# Shaping a minibinder for a bacterial GRAM domain-containing protein

The target, a bacterial GRAM domain-containing protein: MLLINLEKDEMIVAEAQAAHITMVLMVPKPQPGILYITNRKIAFAPTQGSMYSKFEYLLGEIEAFSVGMLNTLTLMTKAGKKHKITGMFNKKLIEGLKKVGVKEI

The starting minibinder, 79 residues long: PSELELKRLLEEAAKRGDDEEFDRVFRELAERDPVYRFVYEVLVKDPKKYREFLKIARKWPEEVEEIIHIMAYLLKMGQ

Folding the sequences together gives this model.
């Protein structure tokens, strides 16, 4: 089941089960969900837990991504926000980010 | 000491590379916090993995708590 809305002519380039690392009462908490990479946007849709872990950015709002320890993906926005994503399938997501033209740093 | 203080002691031990103190504090945290306990129990059974974890902790001492939560998540998913 698709957990995000797609526009007409929008296609999913990659999707995978993952966790968005958020701070809850000063404790880092992996929030489970699905990261979607489309030809228009990057979106995290939580499958349980807090809806505050949800995010959605048009591709033009993304500055870059990086890959860190434990294969953790950091998505960096032009507005200066960072989102850390962990999961067993991050290789697929990294390939998807490259396909849609997001710079790796 | 409180759990918060133990977490800070763990990061300080990582920063200075004091593996003996790191293990002592980690063990105390494992007695109080189920996430630390799960990760600690996995690491003590695999000395090579624990040594690699200690290297990572020394390199990013301020990220130790986050790394532990990430490891707990990944271990549960890869079961």
């Amino acid at each position: 089941m698709l957990l995000i809305n797609l526009e007409k002519d929008e296609m999913i380039v990659a999707e995978a089960q993952a966790a968005h690392i958020t701070m809850v009462l000063m404790v880092p908490k992996p929030q489970p969900g699905i990261l979607y990479i489309t030809n228009r946007k990057i979106a995290f849709a939580p499958t349980q837990g807090s809806m505050y872990s949800k995010f959605e950015y048009l591709l033009g709002e993304i500055e870059a991504f990086s890959v860190g320890m434990l294969n953790t993906l950091t998505l960096m926005t032009k507005a200066g926000k960072k989102h850390k994503i962990t999961g067993m399938f991050n290789k697929k997501l990294i390939e998807g980010l490259k396909k849609v033209g997001v710079k790796e740093i | 000491p409180s759990e918060l203080e133990l977490k800070r002691l763990l990061e300080e031990a990582a920063k200075r590379g004091d593996d003996e103190e790191f293990d002592r504090v980690f063990r105390e945290l494992a007695e109080r916090d189920p996430v630390y306990r799960f990760v600690y129990e996995v690491l003590v059974k695999d000395p090579k993995k624990y040594r690699e974890f200690l290297k990572i902790a020394r390199k990013w001492p301020e990220e130790v708590e986050e790394i532990i939560h990430i490891m707990a998540y990944l271990l549960k998913m890869g079961q």

The site spans several target strands and nearby loops, with nonpolar side chains such as Ile21, Pro28, Pro30, Met69 and Leu70 alongside polar Thr86 and positively charged Lys84. The binder meets it mainly through helix 5 and the preceding loop.

All structures and binding outcomes here come from computation rather than measurement. Each candidate is compared with the parent sequence, meaning the best design so far.

## Candidate 1

Problem: Would H69F make the binder better?

Solution: Probably not; it looks worse in the prediction. Binder His69, on helix 5, rests against target Pro28 and hydrogen bonds to its backbone. Phenylalanine keeps a ring but cannot make that bond, which may be why the variant has no reliable placement on the target. His69 stays.

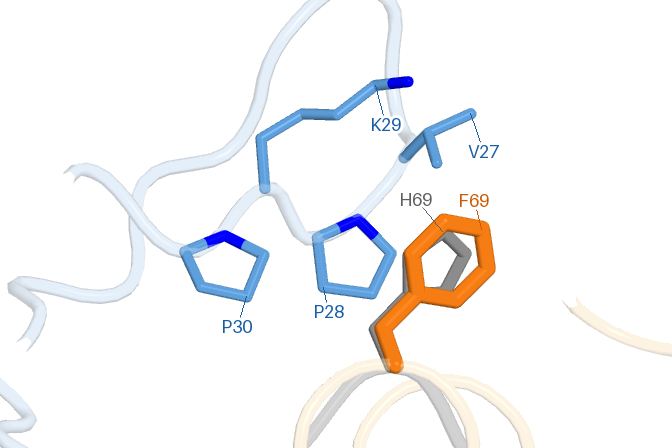
H69F beside target Val27, Pro28, Lys29 and Pro30, with the old side chain gray, the new one orange and target residues blue. Dashes in these pictures mark polar contacts in a single prediction; the text counts only contacts that most of the models share.

## Candidate 2

Problem: For binding to the target, is the K7H variant an upgrade or a downgrade?

Solution: A predicted downgrade. Binder Lys7, on helix 1, only grazes target Val27, yet with histidine there the binding arrangement becomes uncertain. So faint a contact does not explain the result. Lys7 is kept.

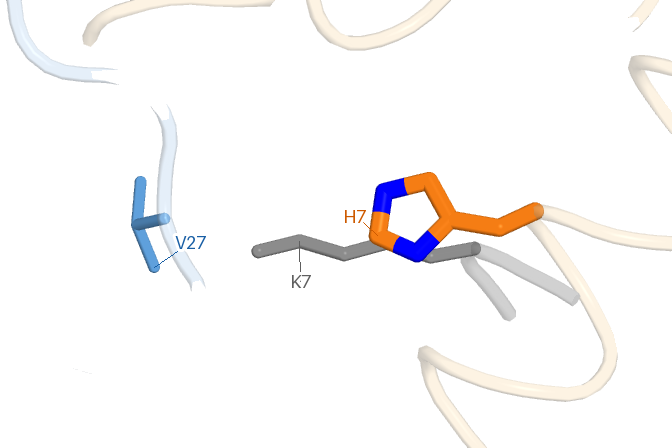
K7H near target Val27.

## Candidate 3

Problem: Do E66K, I67V and L74M give the target a stronger partner than the parent sequence?

Solution: No, a far weaker one is predicted. On the parent's helix 5, Glu66 lies against target Pro28 and forms a salt bridge with target Lys84, while Ile67 meets target Met69 and Leu74 meets target Gly87. The variant cannot be placed with confidence and is dropped. Repulsion between the new lysine and target Lys84 is a plausible cause, though the three mutations are not separated.

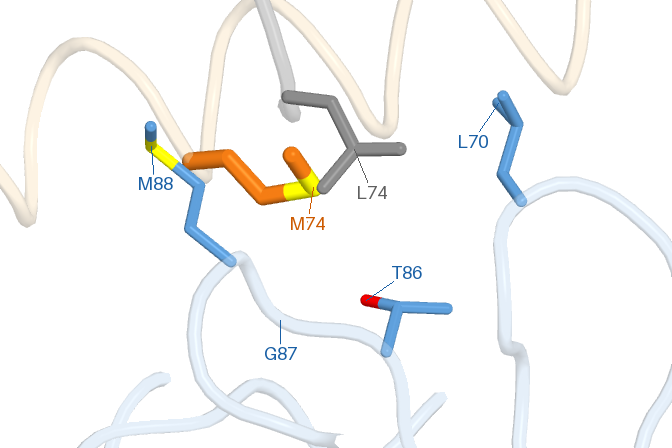
L74M among target Leu70, Thr86, Gly87 and Met88.

## Candidate 4

Problem: Would F26L, R58K and W60Y make the binder better?

Solution: Probably, yes, according to the prediction. In the binder's loop, Tyr60 lies against target Met69 as tryptophan does, preserving an aromatic partner for methionine. Binder Glu66 also gains contact with that methionine. Binder positions 26 (helix 2) and 58 (helix 4) make no lasting target contact before or after. No single mutation can take the credit, and all three enter the parent sequence.

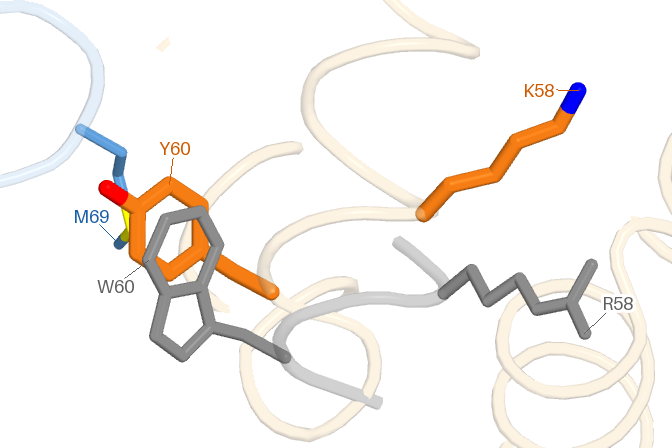
W60Y and R58K shown with target Met69.

## Candidate 5

Problem: Is the variant with E65D, E66G and Y73S an upgrade or a downgrade for binding?

Solution: A large computed downgrade. In the parent, Glu65 touches target Pro28, Glu66 pairs with target Lys84, and Tyr73 covers target Ala19, Pro30 and Thr86. All three helix 5 side chains shrink, and no dependable complex emerges. Lost reach, the missing salt bridge and glycine's tendency to loosen helices could each contribute. The parent sequence stands.

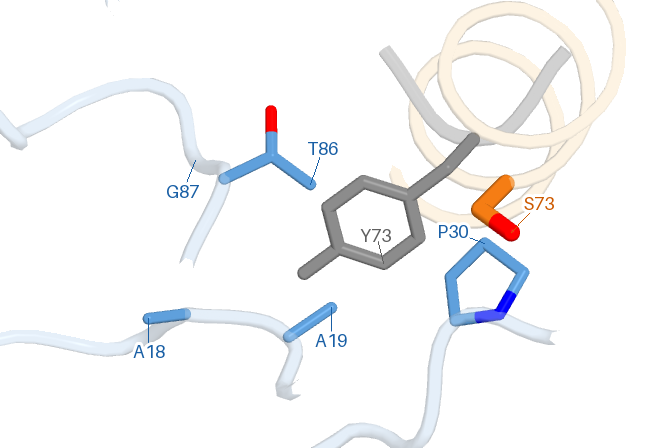
Y73S laid onto the parent's pose, near target Ala18, Ala19, Pro30 and Thr86.

## Candidate 6

Problem: Does E66N give the target a stronger partner than the parent sequence?

Solution: No, the model expects a much weaker one. Binder Glu66 contacts target Pro28 and Met69 while bridging to Lys84. Asparagine is shorter and neutral, and the variant finds no convincing fit. This single mutation suggests that glutamate's charge, its length or both matter here, and Glu66 remains.

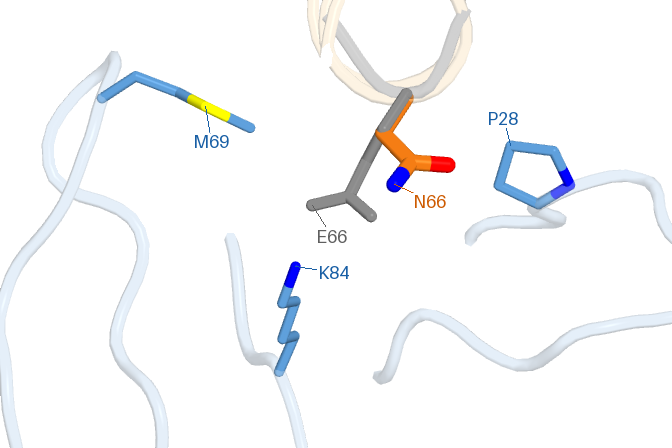
E66N overlaid on the parent's pose, with target Pro28, Met69 and Lys84.

## Candidate 7

Problem: Would E65I improve the binder?

Solution: Probably not; it is predicted to be far worse. Binder Glu65 leans on target Pro28, which might seem to suit a nonpolar replacement, but the isoleucine variant has no well-defined position on the target. The contacts leave the cause open; branching near the backbone or loss of charge may unsettle this early part of helix 5. Glu65 is retained.

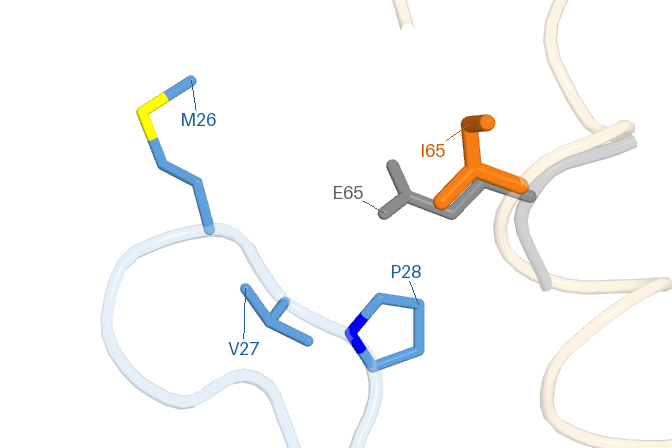
E65I beside target Met26, Val27 and Pro28.

## Candidate 8

Problem: For binding, do E65D, I67Q and I70V amount to an upgrade or a downgrade?

Solution: A steep downgrade, as modelled. The parent's Glu65 touches target Pro28, its Ile67 touches target Met69, and its Ile70 nestles among target Ile21, Leu70 and Thr86. The variant yields no trustworthy arrangement and is set aside. Shortening two side chains and making another polar may erode the packing, but the blame cannot be divided.

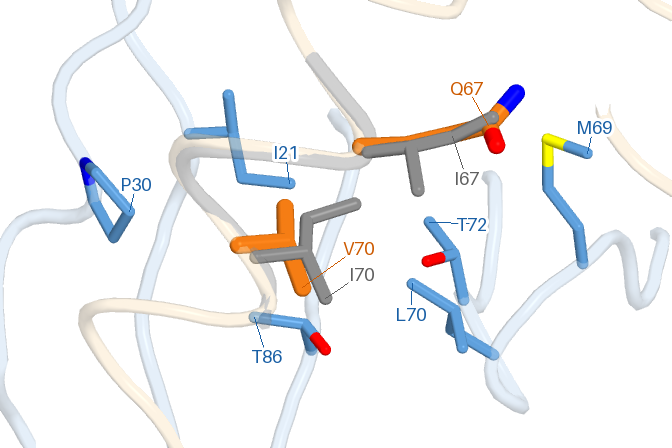
I70V and I67Q with target Ile21, Met69, Leu70 and Thr86.

## Candidate 9

Problem: Do E66N, I67V and Y73N make a stronger partner for the target than the parent sequence?

Solution: No, a far weaker one in the prediction. The binder gives up the charge that pairs with target Lys84, trims the side chain beside target Met69 and loses the ring over target Ala19, Pro30 and Thr86. Its placement is unresolved. Since E66N alone is already very damaging, this says little about the other two mutations. None is kept.

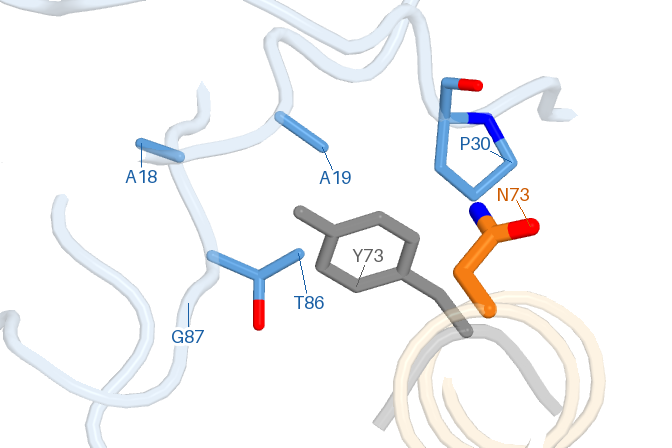
Y73N superimposed on the parent's pose, near target Ala18, Ala19, Pro30 and Thr86.

## Candidate 10

Problem: Would I67V by itself make the binder better?

Solution: Probably not; predicted binding looks about unchanged. Binder Val67 touches target Met69 just as isoleucine does, so the missing carbon appears dispensable. This suggests that the losses in candidates 3 and 9 owe more to their other mutations. The parent sequence keeps Ile67.

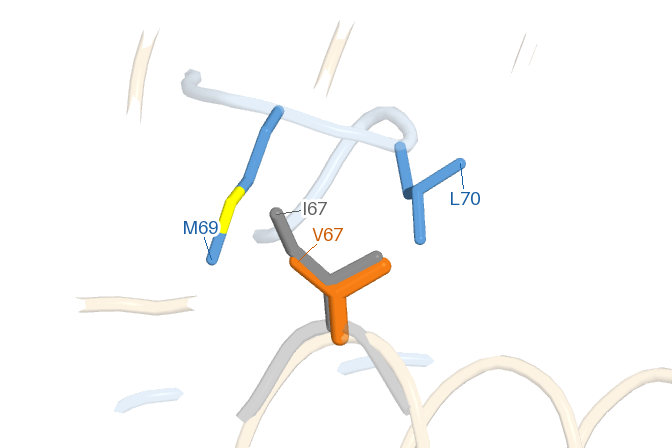
I67V next to target Met69 and Leu70.

## Candidate 11

Problem: For binding to the target, is M77Q an upgrade or a downgrade?

Solution: Neither; it is computed to be a sideways move. Near the end of helix 5, binder Met77 brushes target Gln17 and Met88. Glutamine settles more fully against target Met88 without a clear benefit, so this edge position seems to accept either long, flexible side chain. Met77 stays.

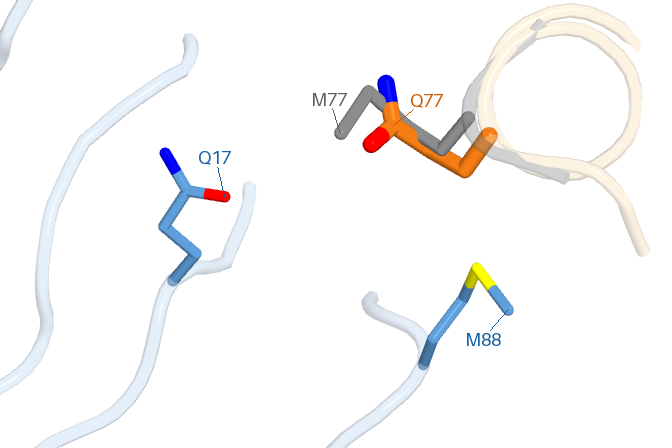
M77Q with target Gln17 and Met88.

## Candidate 12

Problem: Does G78A give the target a stronger partner than the parent sequence?

Solution: Yes, a stronger partner is predicted. Binder Gly78, at the tip of helix 5, has no consistent target contact, whereas alanine lightly touches target Met88. Alanine also favors helices more than glycine does, so a steadier helix end may matter as much as the small contact. G78A is carried forward.

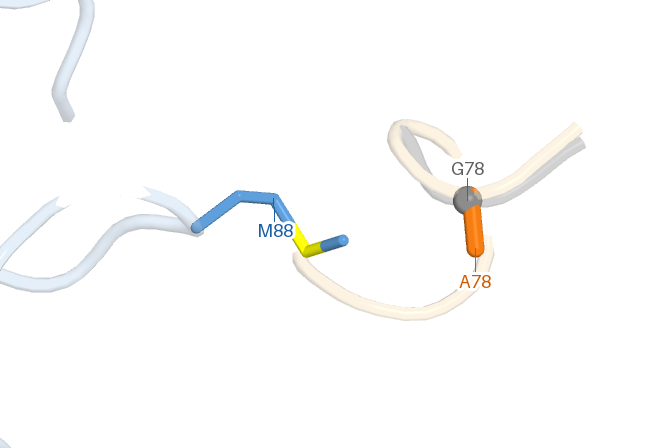
G78A near target Met88.

## Candidate 13

Problem: Would I70A make the binder better?

Solution: Probably not; the modelled result is far worse. Binder Ile70 sits in the middle of the interface against target Ile21, Leu70 and Thr86. With alanine, no credible bound arrangement appears, probably because a methyl group cannot fill this largely nonpolar space. Ile70 is retained.

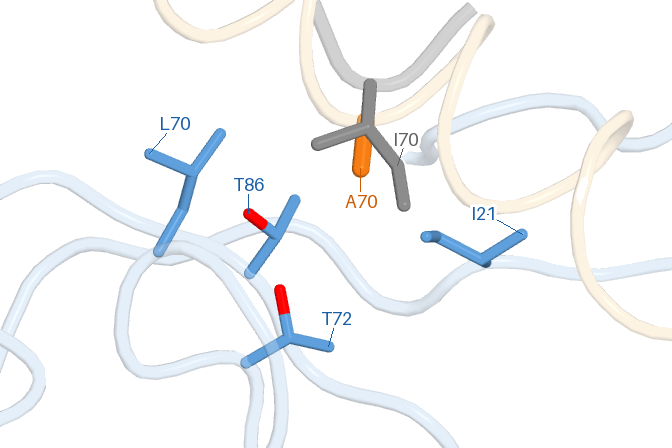
I70A among target Ile21, Leu70, Thr72 and Thr86.

## Candidate 14

Problem: Is the variant with E52I, K59D and E63D an upgrade or a downgrade for binding?

Solution: A predicted downgrade. In the binder's loop, Asp63 keeps glutamate's contact with target Met69 but loses the salt bridge to target Lys84, presumably because it is shorter. Binder Ile56 also loses contact with target Leu70. Binder positions 52 and 59, on helix 4, have no stable target contact in either version, though they could act indirectly. The parent sequence is unchanged.

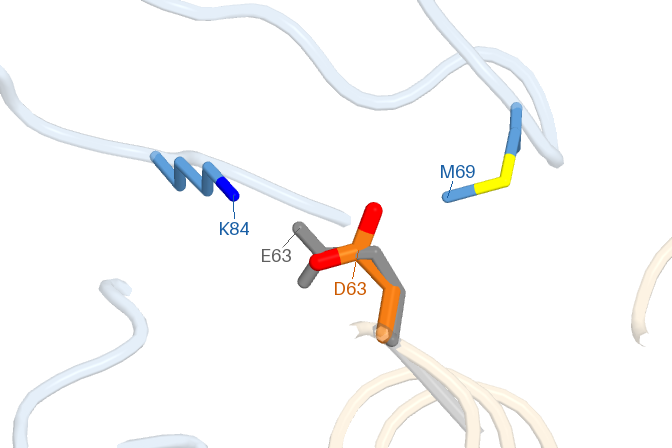
E63D beside target Met69 and Lys84.

## Candidate 15

Problem: Does L74F offer the target a stronger partner than the parent sequence?

Solution: No, a much weaker one is expected. Binder Leu74, on helix 5, fits against target Gly87 and Met88. Phenylalanine keeps these neighbors and adds target Thr86, but binder Tyr73 loses that threonine and binder His69 loses target Pro30. The bulky ring seems to shift the helix out of its close fit. Leu74 stays.

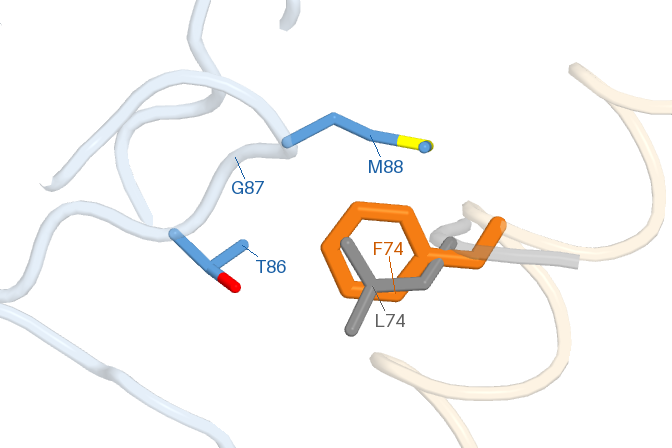
L74F with target Thr86, Gly87 and Met88.

## Candidate 16

Problem: Would I67L improve the binder?

Solution: Probably, yes; predicted binding improves. Binder Ile67 contacts target Met69, while leucine reaches target Leu70 as well, and binder Leu74 now meets that same target leucine. Leucine branches farther from the backbone than isoleucine or valine, which may suit both the helix and this nonpolar patch. I67L joins the parent sequence.

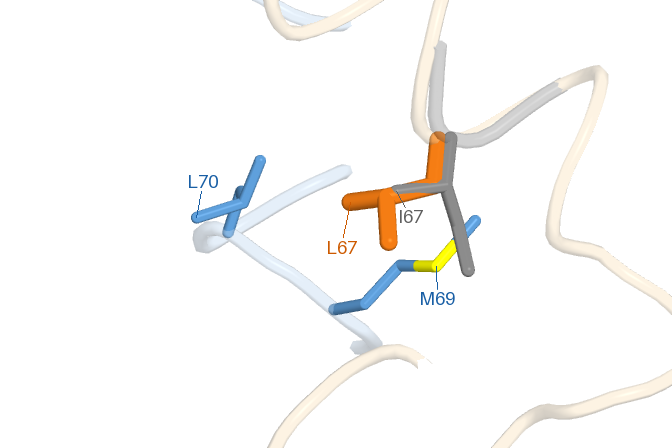
I67L next to target Met69 and Leu70.

## Candidate 17

Problem: For binding to the target, is L67Y an upgrade or a downgrade?

Solution: A large predicted downgrade. Binder Tyr67 still touches target Met69 but no longer target Leu70. Binder Ile56 also loses that leucine, and binder Tyr60 and Glu63 lose target Met69. The larger, polar-tipped ring probably crowds this cluster apart. Leu67 is kept.

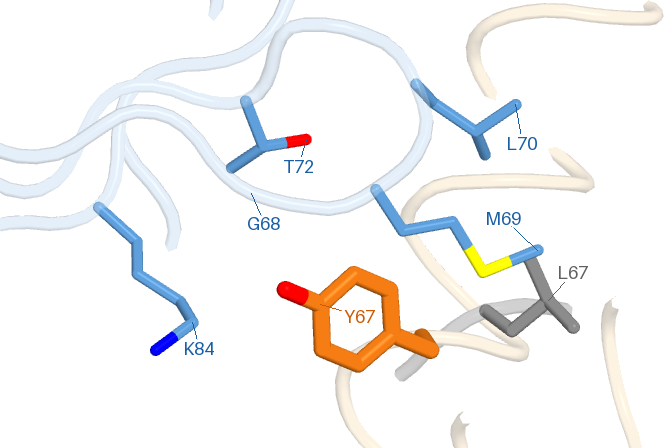
L67Y among target Gly68, Met69, Leu70, Thr72 and Lys84.

## The final design

The best design overall is candidate 16: PSELELKRLLEEAAKRGDDEEFDRVLRELAERDPVYRFVYEVLVKDPKKYREFLKIAKKYPEEVEELIHIMAYLLKMAQ

It carries F26L, R58K, W60Y, I67L and G78A. Its predicted binding is far better than that of the starting design, and its interface is modelled with confidence.

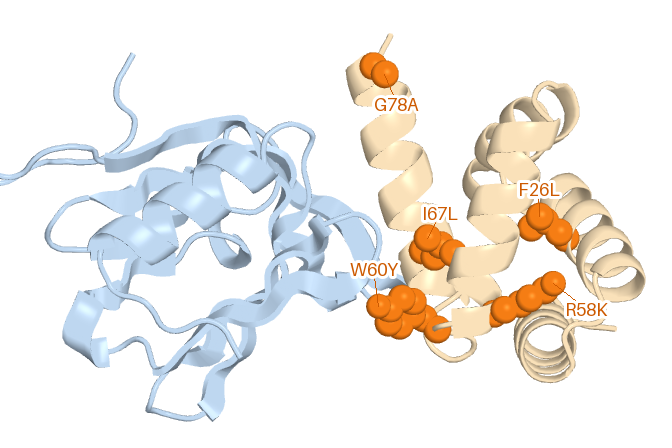
The whole final complex, with the target pale blue, the binder pale orange and side chains that differ from the start as orange spheres.

## What this target wants from a binder

The predictions favor medium-sized aliphatic side chains along binder helix 5: Ile70 against target Ile21, Leu70 and Thr86; Leu67 against target Met69 and Leu70; and Leu74 against target Leu70, Gly87 and Met88. Binder Ile56 and Tyr60 help surround target Met69, and binder Tyr73 covers target Ala19 and Pro30 while hydrogen bonding to the backbone of target Ala18, although none of these three is tested alone.

Around this core, the predictions favor glutamates at binder positions 63 and 66 to reach target Lys84, with firmer evidence for 66. They also favor binder Glu65 and a hydrogen-bonding His69 beside target Pro28, and alanine over glycine at binder position 78. Binder position 77 accepts methionine or glutamine.

The binder changes they disfavor are aromatic rings at 67 or 74, a very small side chain at 70, a short neutral one at 66, and nonpolar replacements such as isoleucine at 65 or phenylalanine at 69.